Engineer: A helical tryptophan stands out on this target, a transcriptional regulator from Limosilactobacillus, because several residues of our minibinder gather around it. The chain shown may be a single domain of the protein.
Target sequence: MKTSVEKMVIAMLKEYPRLDQKINDRREEIKRFDWSTDENVGGGRAQYKPWTYYDTLIDRWQQDNQINAWQREKAAISDCYNHADEDTQLIIRSVYFGRGETIRSLIATDQLYCSLKTAYAKRNHFIEDVARRLHILFL
Starting binder sequence: QSKAERDQVLADFIVWSLEYADADPELANRRFDLFRAYRKNPDDEALYQEIKKEGEKAKKQLEELKKQ

In silico complex, binder last:
């Protein structure tokens, strides 16, 4: 796995606890959005546009939709987390979802009972699993 | 129903579907597939009636969004 991919996944893991709020905040923006009466925004005179205009809008939405991207990231991380063993879950939760504990601290405080080598192997495997589900493992 | 009325129903459907798309992206993609399927087969009355029904749903969904 490339270091650039590892860094992308780690950034996503650190943002994971905020993804629900980001999605909800974006949905609230949509609720507050008042469709303009400007015909170029599509609010009331759609019949005067060729159908290829709407195909272009659909394609742009599919490429740029923030909620879609956040939902894919959330689903990948959630699926990997829910299928991971308890040690992996503790590592990911404590190191990335919480206050940023270290693996060494988890061992030193008897929260994690595997070796340091095994703990890093579990963490790395989890990062690879997320990258694989997002189809970015081989970028 | 005239061709002009059908075209307006289809246009309204896609506009409302786009307006609501961020709220439910999976539903949006199904509606966009329906839009494209009907354009390929505009004589399919069942597809037209489904678009009309889904357009009414999207309109109600947008009205509910605006009430909050």
């Amino acid at each position: 796995m490339k270091t650039s991919v590892e860094k992308m996944v780690i950034a996503m893991l650190k943002e994971y606890p905020r993804l629900d709020q980001k999605i909800n905040d974006r949905r609230e923006e949509i609720k507050r959005f008042d469709w303009s009466t400007d015909e170029n925004v599509g609010g009331g005179r759609a019949q005067y546009k060729p159908w290829t205009y709407y195909d272009t809008l659909i394609d742009r939405w599919q490429q740029d939709n923030q909620i879609n991207a956040w939902q894919r990231e959330k689903a990948a991380i959630s699926d990997c987390y829910n299928h991971a063993d308890e040690d992996t879950q503790l590592i990911i939760r404590s190191v990335y979802f919480g206050r940023g504990e270290t693996i060494r601290s988890l061992i030193a405080t008897d929260q994690l009972y595997c070796s340091l080598k095994t703990a890093y192997a579990k963490r790395n495997h989890f990062i690879e699993d997320v990258a694989r589900r997002l189809h970015i493992l081989f970028l | 129903q005239s061709k002009a009325e059908r075209d307006q129903v289809l246009a309204d459907f896609i506009v409302w579907s786009l307006e609501y798309a961020d709220a439910d992206p999976e539903l949006a993609n199904r509606r966009f597939d329906l839009f494209r399927a009907y354009r390929k087969n505009p004589d399919d009355e069942a597809l037209y009636q489904e678009i009309k029904k889904e357009g009414e749903k999207a309109k109600k969904q947008l009205e509910e969004l605006k009430k909050q």
What holds the two together?

Analyst: That tryptophan is the target's Trp51. In the starting model, the binder's Asp7, Leu10, Ala11, Phe35 and Arg39 all touch it. Further along, Ile14, Phe32 and Phe35 cover the target's Ile58, while Arg36 and Arg39 form salt bridges with its acidic residues. The structures and the binding outcomes alike are computed, not measured.

Engineer: Begin with the binder's helix 2, where Arg39 touches the target's Trp51 and pairs with its Asp55. What does arginine 39 to tryptophan do?

Analyst: Predicted binding is essentially unchanged, so the parent sequence keeps Arg39. The new Trp39 still rests on the target's Trp51, but the salt bridge to Asp55 is gone, as are Ala11's contact with Trp51 and Val15's with Tyr54. Aromatic contact may roughly offset the lost charge pair.

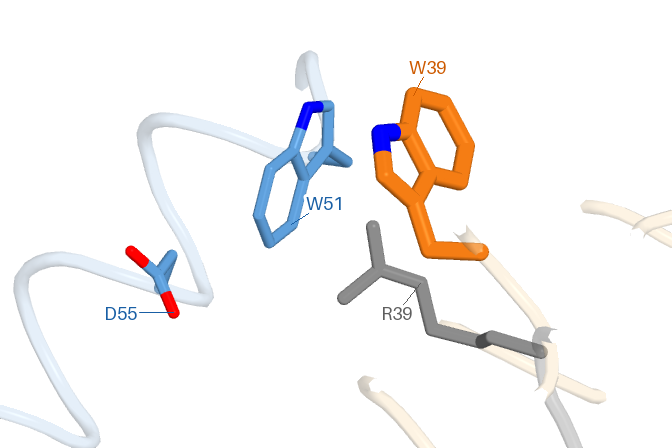
Arginine 39 to tryptophan, with the old side chain in gray, the new one in orange and the target's Trp51 and Asp55 in blue. Dashes in these pictures mark polar contacts in a single prediction; the description keeps to bonds found in a majority of the models.

Engineer: At the start of helix 2, the binder's Pro25 lies against the target's Trp61 and Asn68. How does proline 25 to threonine fare?

Analyst: This mutation is expected to enhance affinity strongly, and Thr25 joins the parent sequence. It hydrogen-bonds to the target's Asp20 and Lys74 and touches Asp20 and Ile23. The binder also shifts: Ala11, Asp12 and Val15 now reach the target's Tyr48, while Ala21 leaves Trp61. A polar side chain probably suits these charged neighbors better than proline, which has no hydrogen-bonding group in its side chain.

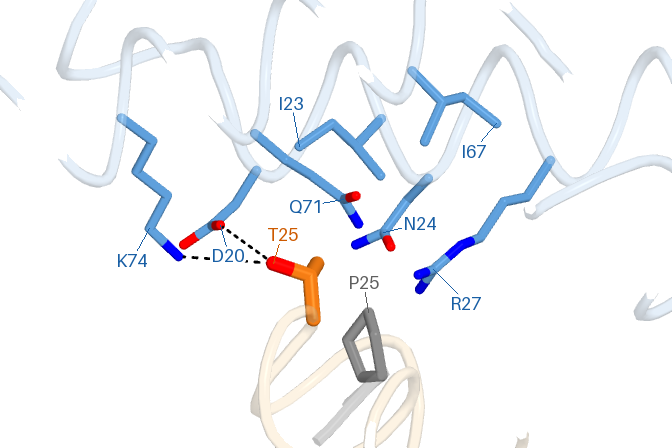
Proline 25 to threonine, shown with the target's Asp20, Ile23, Asn24, Arg27, Ile67, Gln71 and Lys74.

Engineer: Now three mutations on helix 2 together: threonine 25 to valine, phenylalanine 32 to glutamate and arginine 39 to tyrosine. What is the result?

Analyst: Predicted binding is sharply reduced, and the parent sequence stands. The model gives no dependable placement for the new side chains. Before, Thr25 bonded to the target's Asp20 and Lys74, Phe32 lay on Ile58 and Trp61, and Arg39 paired with Asp55. A charged glutamate among hydrophobic neighbors is a likely problem, but the three effects can't be separated.

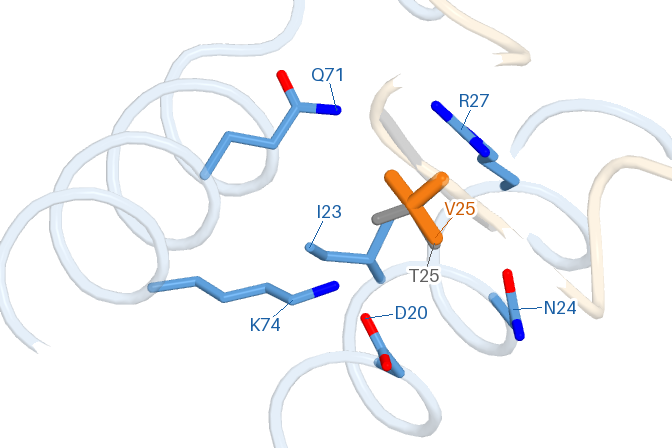
Threonine 25 to valine, laid onto the earlier design's pose, near the target's Asp20, Ile23, Asn24, Arg27, Gln71 and Lys74.

Engineer: Take position 32 alone, then. What follows from phenylalanine 32 to tyrosine, which keeps the ring and adds a hydroxyl?

Analyst: A large loss of affinity is expected, so Phe32 stays. In the parent sequence it sits against the target's Ile58 and Trp61; with Tyr32 the model no longer settles on a reliable arrangement. The contacts don't say why one added hydroxyl should matter so much.

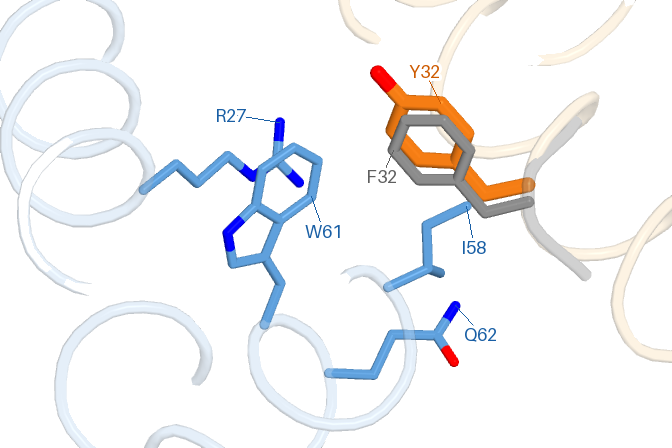
Phenylalanine 32 to tyrosine, with the target's Arg27, Ile58, Trp61 and Gln62.

Engineer: On helix 1, the binder's Ala11 sits between the target's Tyr48 and Trp51. What about alanine 11 to valine?

Analyst: Predicted binding drops steeply, and Ala11 is retained. The variant has no trustworthy pose, so its new contacts can't be read. Valine is larger than alanine, and that extra bulk may be hard to fit between two aromatic residues in this sequence.

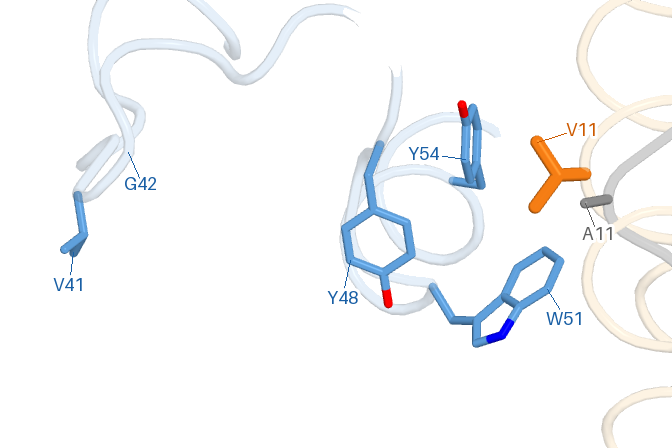
Alanine 11 to valine, with the target's Val41, Gly42, Tyr48, Trp51 and Tyr54.

Engineer: Near the end of helix 1 is the binder's Ala23, which has no lasting contact with the target. Does alanine 23 to serine matter?

Analyst: Predicted binding is improved, and Ser23 enters the parent sequence beside Thr25. Serine makes no lasting contact with the target either, so the interface offers no explanation. An effect within the binder itself is possible, but nothing here shows it.

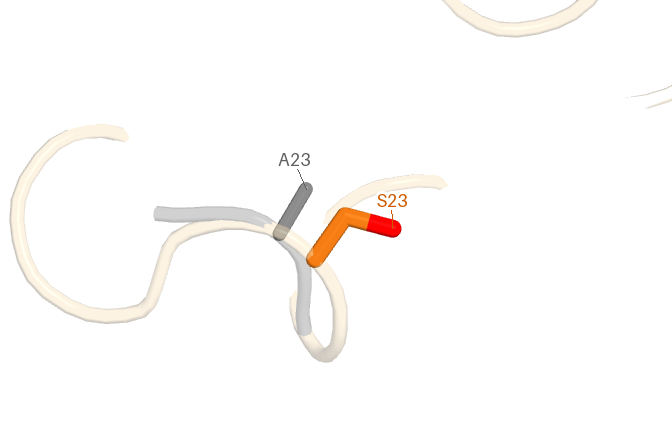
Alanine 23 to serine, where no target residue is close enough to be drawn.

Engineer: Next, a set across both helices: isoleucine 14 to leucine, aspartate 33 to phenylalanine and arginine 39 to lysine. How does this design compare?

Analyst: It is expected to reduce affinity greatly, so none of the three is kept. In the parent sequence, Ile14 touches the target's Tyr54 and Ile58, Asp33 hydrogen-bonds to Gln62, and Arg39 pairs with Asp55. Phenylalanine can't replace Asp33's side-chain hydrogen bond, which may contribute, but the model's pose is too uncertain to divide the blame.

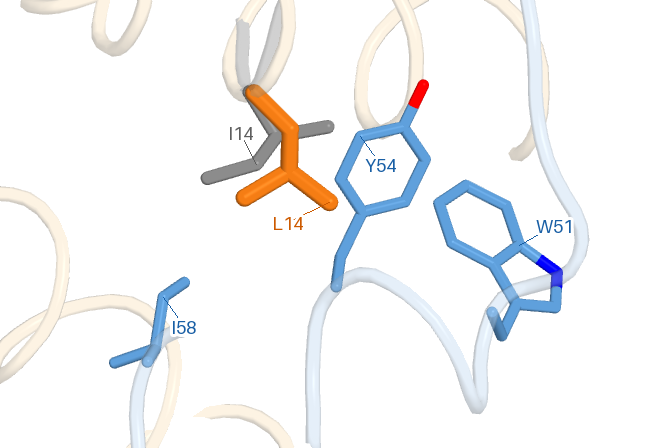
Isoleucine 14 to leucine, laid onto the earlier design's pose, near the target's Trp51, Tyr54 and Ile58.

Engineer: Another triple: glutamine 8 to threonine on helix 1, with phenylalanine 35 to tryptophan and arginine 39 to valine on helix 2. What happens?

Analyst: Predicted binding is much reduced, and the parent sequence remains as it was. Trp35 keeps Phe35's contacts with the target's Trp51, Tyr54, Asp55 and Ile58. Thr8, however, loses Gln8's hydrogen bond to Tyr48, and Val39 touches Trp51 without the salt bridge to Asp55. Arg36 picks up a bridge to Asp55, yet Asp7, Leu10 and Ala11 all leave Trp51. That wider loss around Trp51 probably outweighs the gain, whichever mutation causes it.

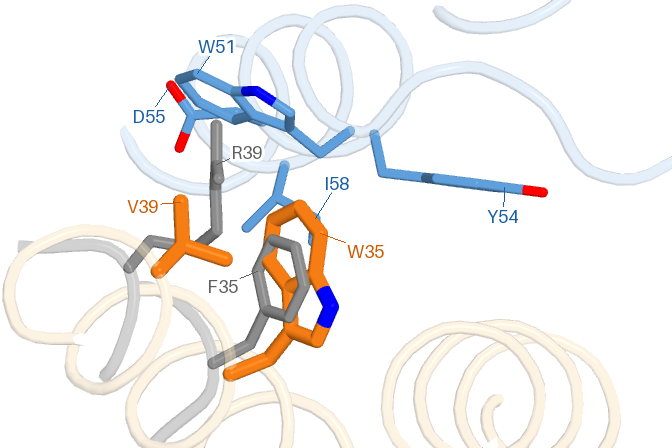
Phenylalanine 35 to tryptophan and arginine 39 to valine, with the target's Trp51, Tyr54, Asp55 and Ile58.

Engineer: Back to the binder's Ile14 by itself, facing the target's Tyr54 and Ile58. What does isoleucine 14 to threonine do?

Analyst: Affinity is expected to fall heavily, and Ile14 stays. No dependable pose emerges for Thr14. Threonine is smaller and more polar than isoleucine, so it is likely a weaker partner for this hydrophobic patch.

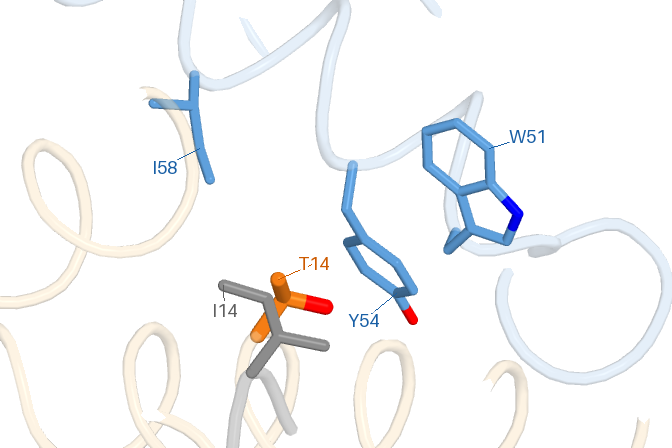
Isoleucine 14 to threonine, with the target's Trp51, Tyr54 and Ile58.

Engineer: One turn along helix 1, the binder's Val15 touches the target's Tyr48, with Lys49 nearby. Where does valine 15 to glutamate lead?

Analyst: To reduced predicted binding, though the drop is smaller than with Thr14. Val15 is kept. Glu15 does gain a salt bridge with the target's Lys49 and a hydrogen bond to Tyr54. Meanwhile, Gln8 and Asp12 lose their hydrogen bonds to Tyr48, and Ala11 loses its contact there. The new charge pair apparently doesn't repay those losses.

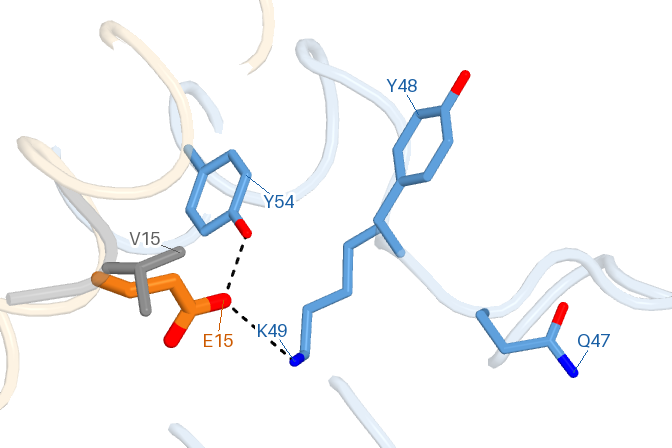
Valine 15 to glutamate, with the target's Gln47, Tyr48, Lys49 and Tyr54.

Engineer: Consider isoleucine 14 to methionine, leucine 18 to asparagine and arginine 36 to lysine in one design. Does the interface hold?

Analyst: Not in the model: predicted binding is far lower, and the parent sequence is unchanged. Leu18 had been touching the target's Tyr54 and Trp61, while Arg36 bridged Asp59, bonded to Gln62 and lay on Ile58. Polar asparagine is probably a poor substitute for leucine beside those aromatic rings. Still, with no reliable pose, the share of each mutation is unknown.

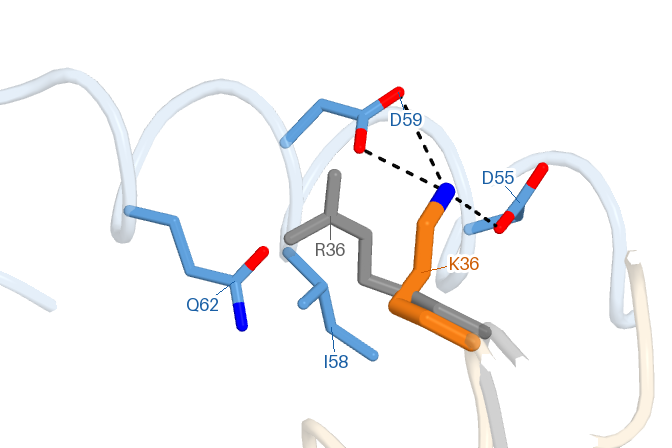
Arginine 36 to lysine, with the target's Asp55, Ile58, Asp59 and Gln62.

Engineer: How about valine 15 to tyrosine, aspartate 33 to threonine and arginine 39 to valine together?

Analyst: This combination is expected to reduce affinity severely, so it is set aside. Tyr15 finds no lasting contact, whereas Val15 had touched the target's Tyr48. Thr33 keeps the hydrogen bond to Gln62, and Val39 keeps Trp51 but not the Asp55 salt bridge. Arg36 gains a bridge to Asp55 and Asp22 a hydrogen bond to Asn24, while Asp7 leaves Trp51 and both Gln8 and Ala11 leave Tyr48. Larger size alone evidently doesn't secure contact at position 15.

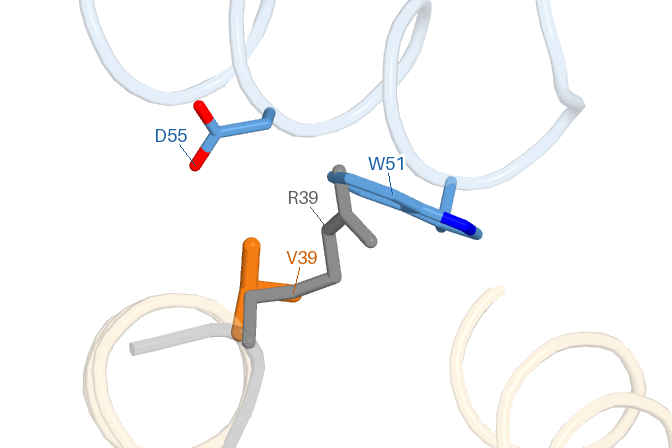
Arginine 39 to valine, with the target's Trp51 and Asp55.

Engineer: Position 25 again, now with Ser23 present. What does threonine 25 to proline do?

Analyst: Predicted binding falls dramatically, and Thr25 stays. In the parent sequence its side chain bonds to the target's Asp20 and Lys74, and its backbone bonds to Arg27. Proline can't supply those side-chain bonds, a likely part of the loss, although the variant's own pose is unclear.

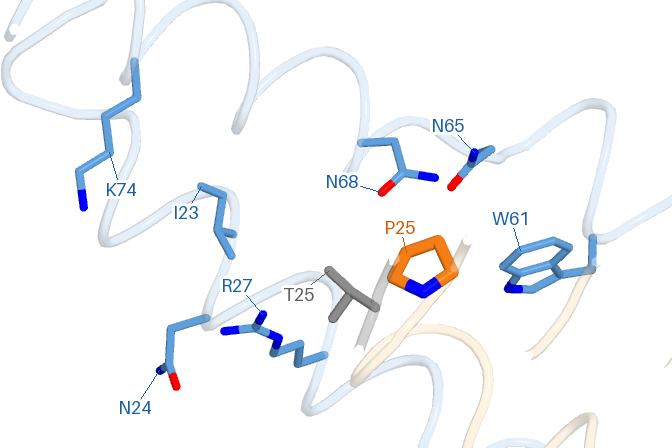
Threonine 25 to proline, with the target's Ile23, Asn24, Arg27, Trp61, Asn65, Asn68 and Lys74.

Engineer: And phenylalanine 32 to tyrosine, repeated in the Ser23 background?

Analyst: It is again expected to reduce affinity by a wide margin, and Phe32 remains. This time the pose is readable, and Tyr32 touches the target's Ile58 and Trp61 just as Phe32 does. The listed contacts therefore don't account for the drop.

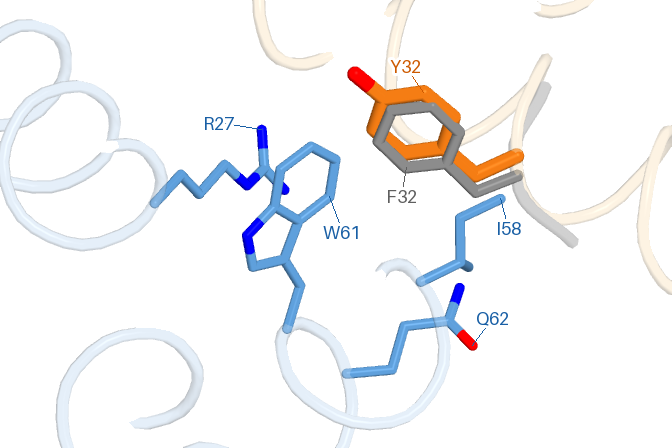
Phenylalanine 32 to tyrosine in the Ser23 background, with the target's Arg27, Ile58, Trp61 and Gln62.

Engineer: Now alanine 11 to valine, phenylalanine 32 to tyrosine and arginine 39 to threonine in a single design. What does the model say?

Analyst: Predicted binding is improved, and all three mutations enter the parent sequence. Val11 holds the target's Trp51 but gives up Tyr48, and Tyr32 keeps Ile58 and Trp61. Thr39 touches Trp51 and Asp55 and hydrogen-bonds to Asp55. Arg36 now bridges Asp55 too, which may compensate for losing Arg39's charge. Val11 and Tyr32 each did badly alone, so their effect seems to depend on context, and the gain belongs to the set.

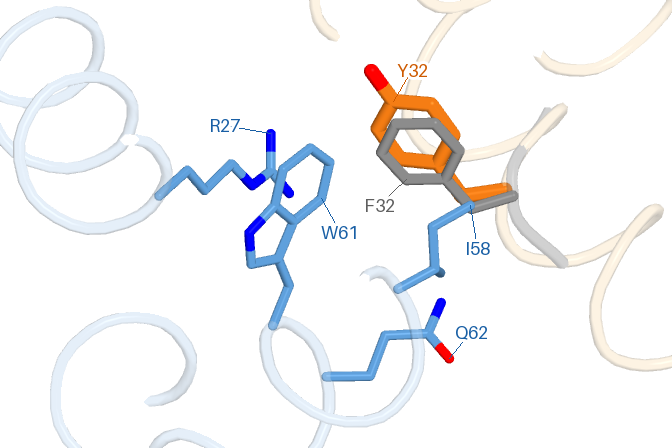
Phenylalanine 32 to tyrosine in the triple mutant, with the target's Arg27, Ile58, Trp61 and Gln62.

Engineer: From that parent sequence, what do valine 11 to leucine, threonine 25 to tryptophan and phenylalanine 35 to isoleucine do together?

Analyst: They are expected to reduce affinity drastically, and the parent sequence stays put. Val11 had been on the target's Trp51, Thr25 on Asp20, and Phe35 on Tyr54, Asp55 and Ile58. Isoleucine lacks phenylalanine's aromatic ring, which may weaken that last group, but the uncertain pose leaves the three effects tangled.

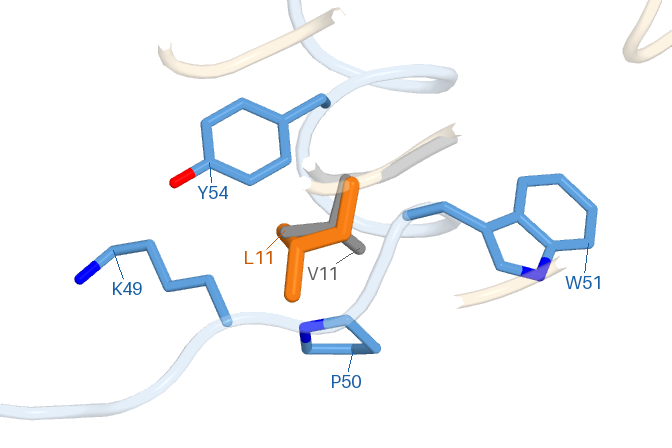
Valine 11 to leucine, laid onto the earlier design's pose, near the target's Lys49, Pro50, Trp51 and Tyr54.

Engineer: Which sequence is the overall best, and how does it compare with the start?

Analyst: It is the one carrying Val11, Ser23, Thr25, Tyr32 and Thr39, and its predicted binding is far better than the starting design's.
Best binder sequence: QSKAERDQVLVDFIVWSLEYADSDTELANRRYDLFRAYTKNPDDEALYQEIKKEGEKAKKQLEELKKQ

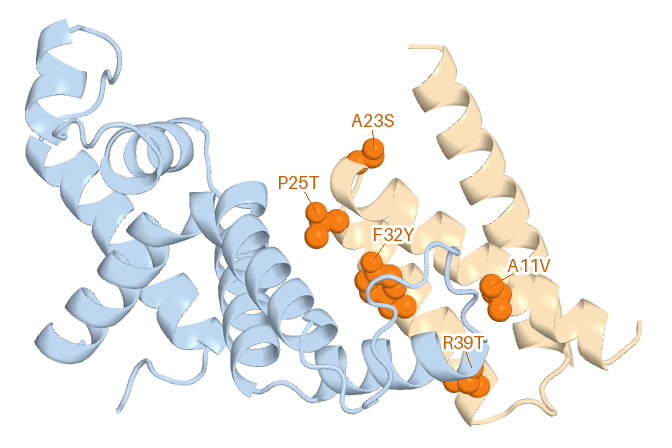
The whole final complex, with the target in pale blue, the binder in pale orange and the side chains that differ from the start as orange spheres.

Engineer: So what does this target want from a binder?

Analyst: The predictions favor a hydrophobic stripe on helix 1, with Leu10 and Val11 on the target's Trp51, and Ile14 and Leu18 along Tyr54, Ile58 and Trp61. Threonine at 14 is predicted to be costly by itself; leucine and methionine there appear only in losing groups. Position 15 favors valine over glutamate.

On helix 2, aromatic residues at 32 and 35 cover Ile58 and Tyr54. Tyrosine at 32 is favored only alongside Val11 and Thr39, so those three are best treated as a set. Arg36 supplies positive charge to the target's Asp55 and Asp59, and Asp33 bonds to Gln62. Position 39 tolerates several side chains that touch Trp51, with threonine favored in that set.

Position 25 gives the clearest lesson: threonine is strongly favored over proline in both directions, near the target's Asp20. Ser23 helps for reasons the contacts don't reveal. What to avoid, as far as the predictions go, is proline at 25, polar replacements at 14, and trading contacts around Trp51 and Tyr48 for one new charge pair.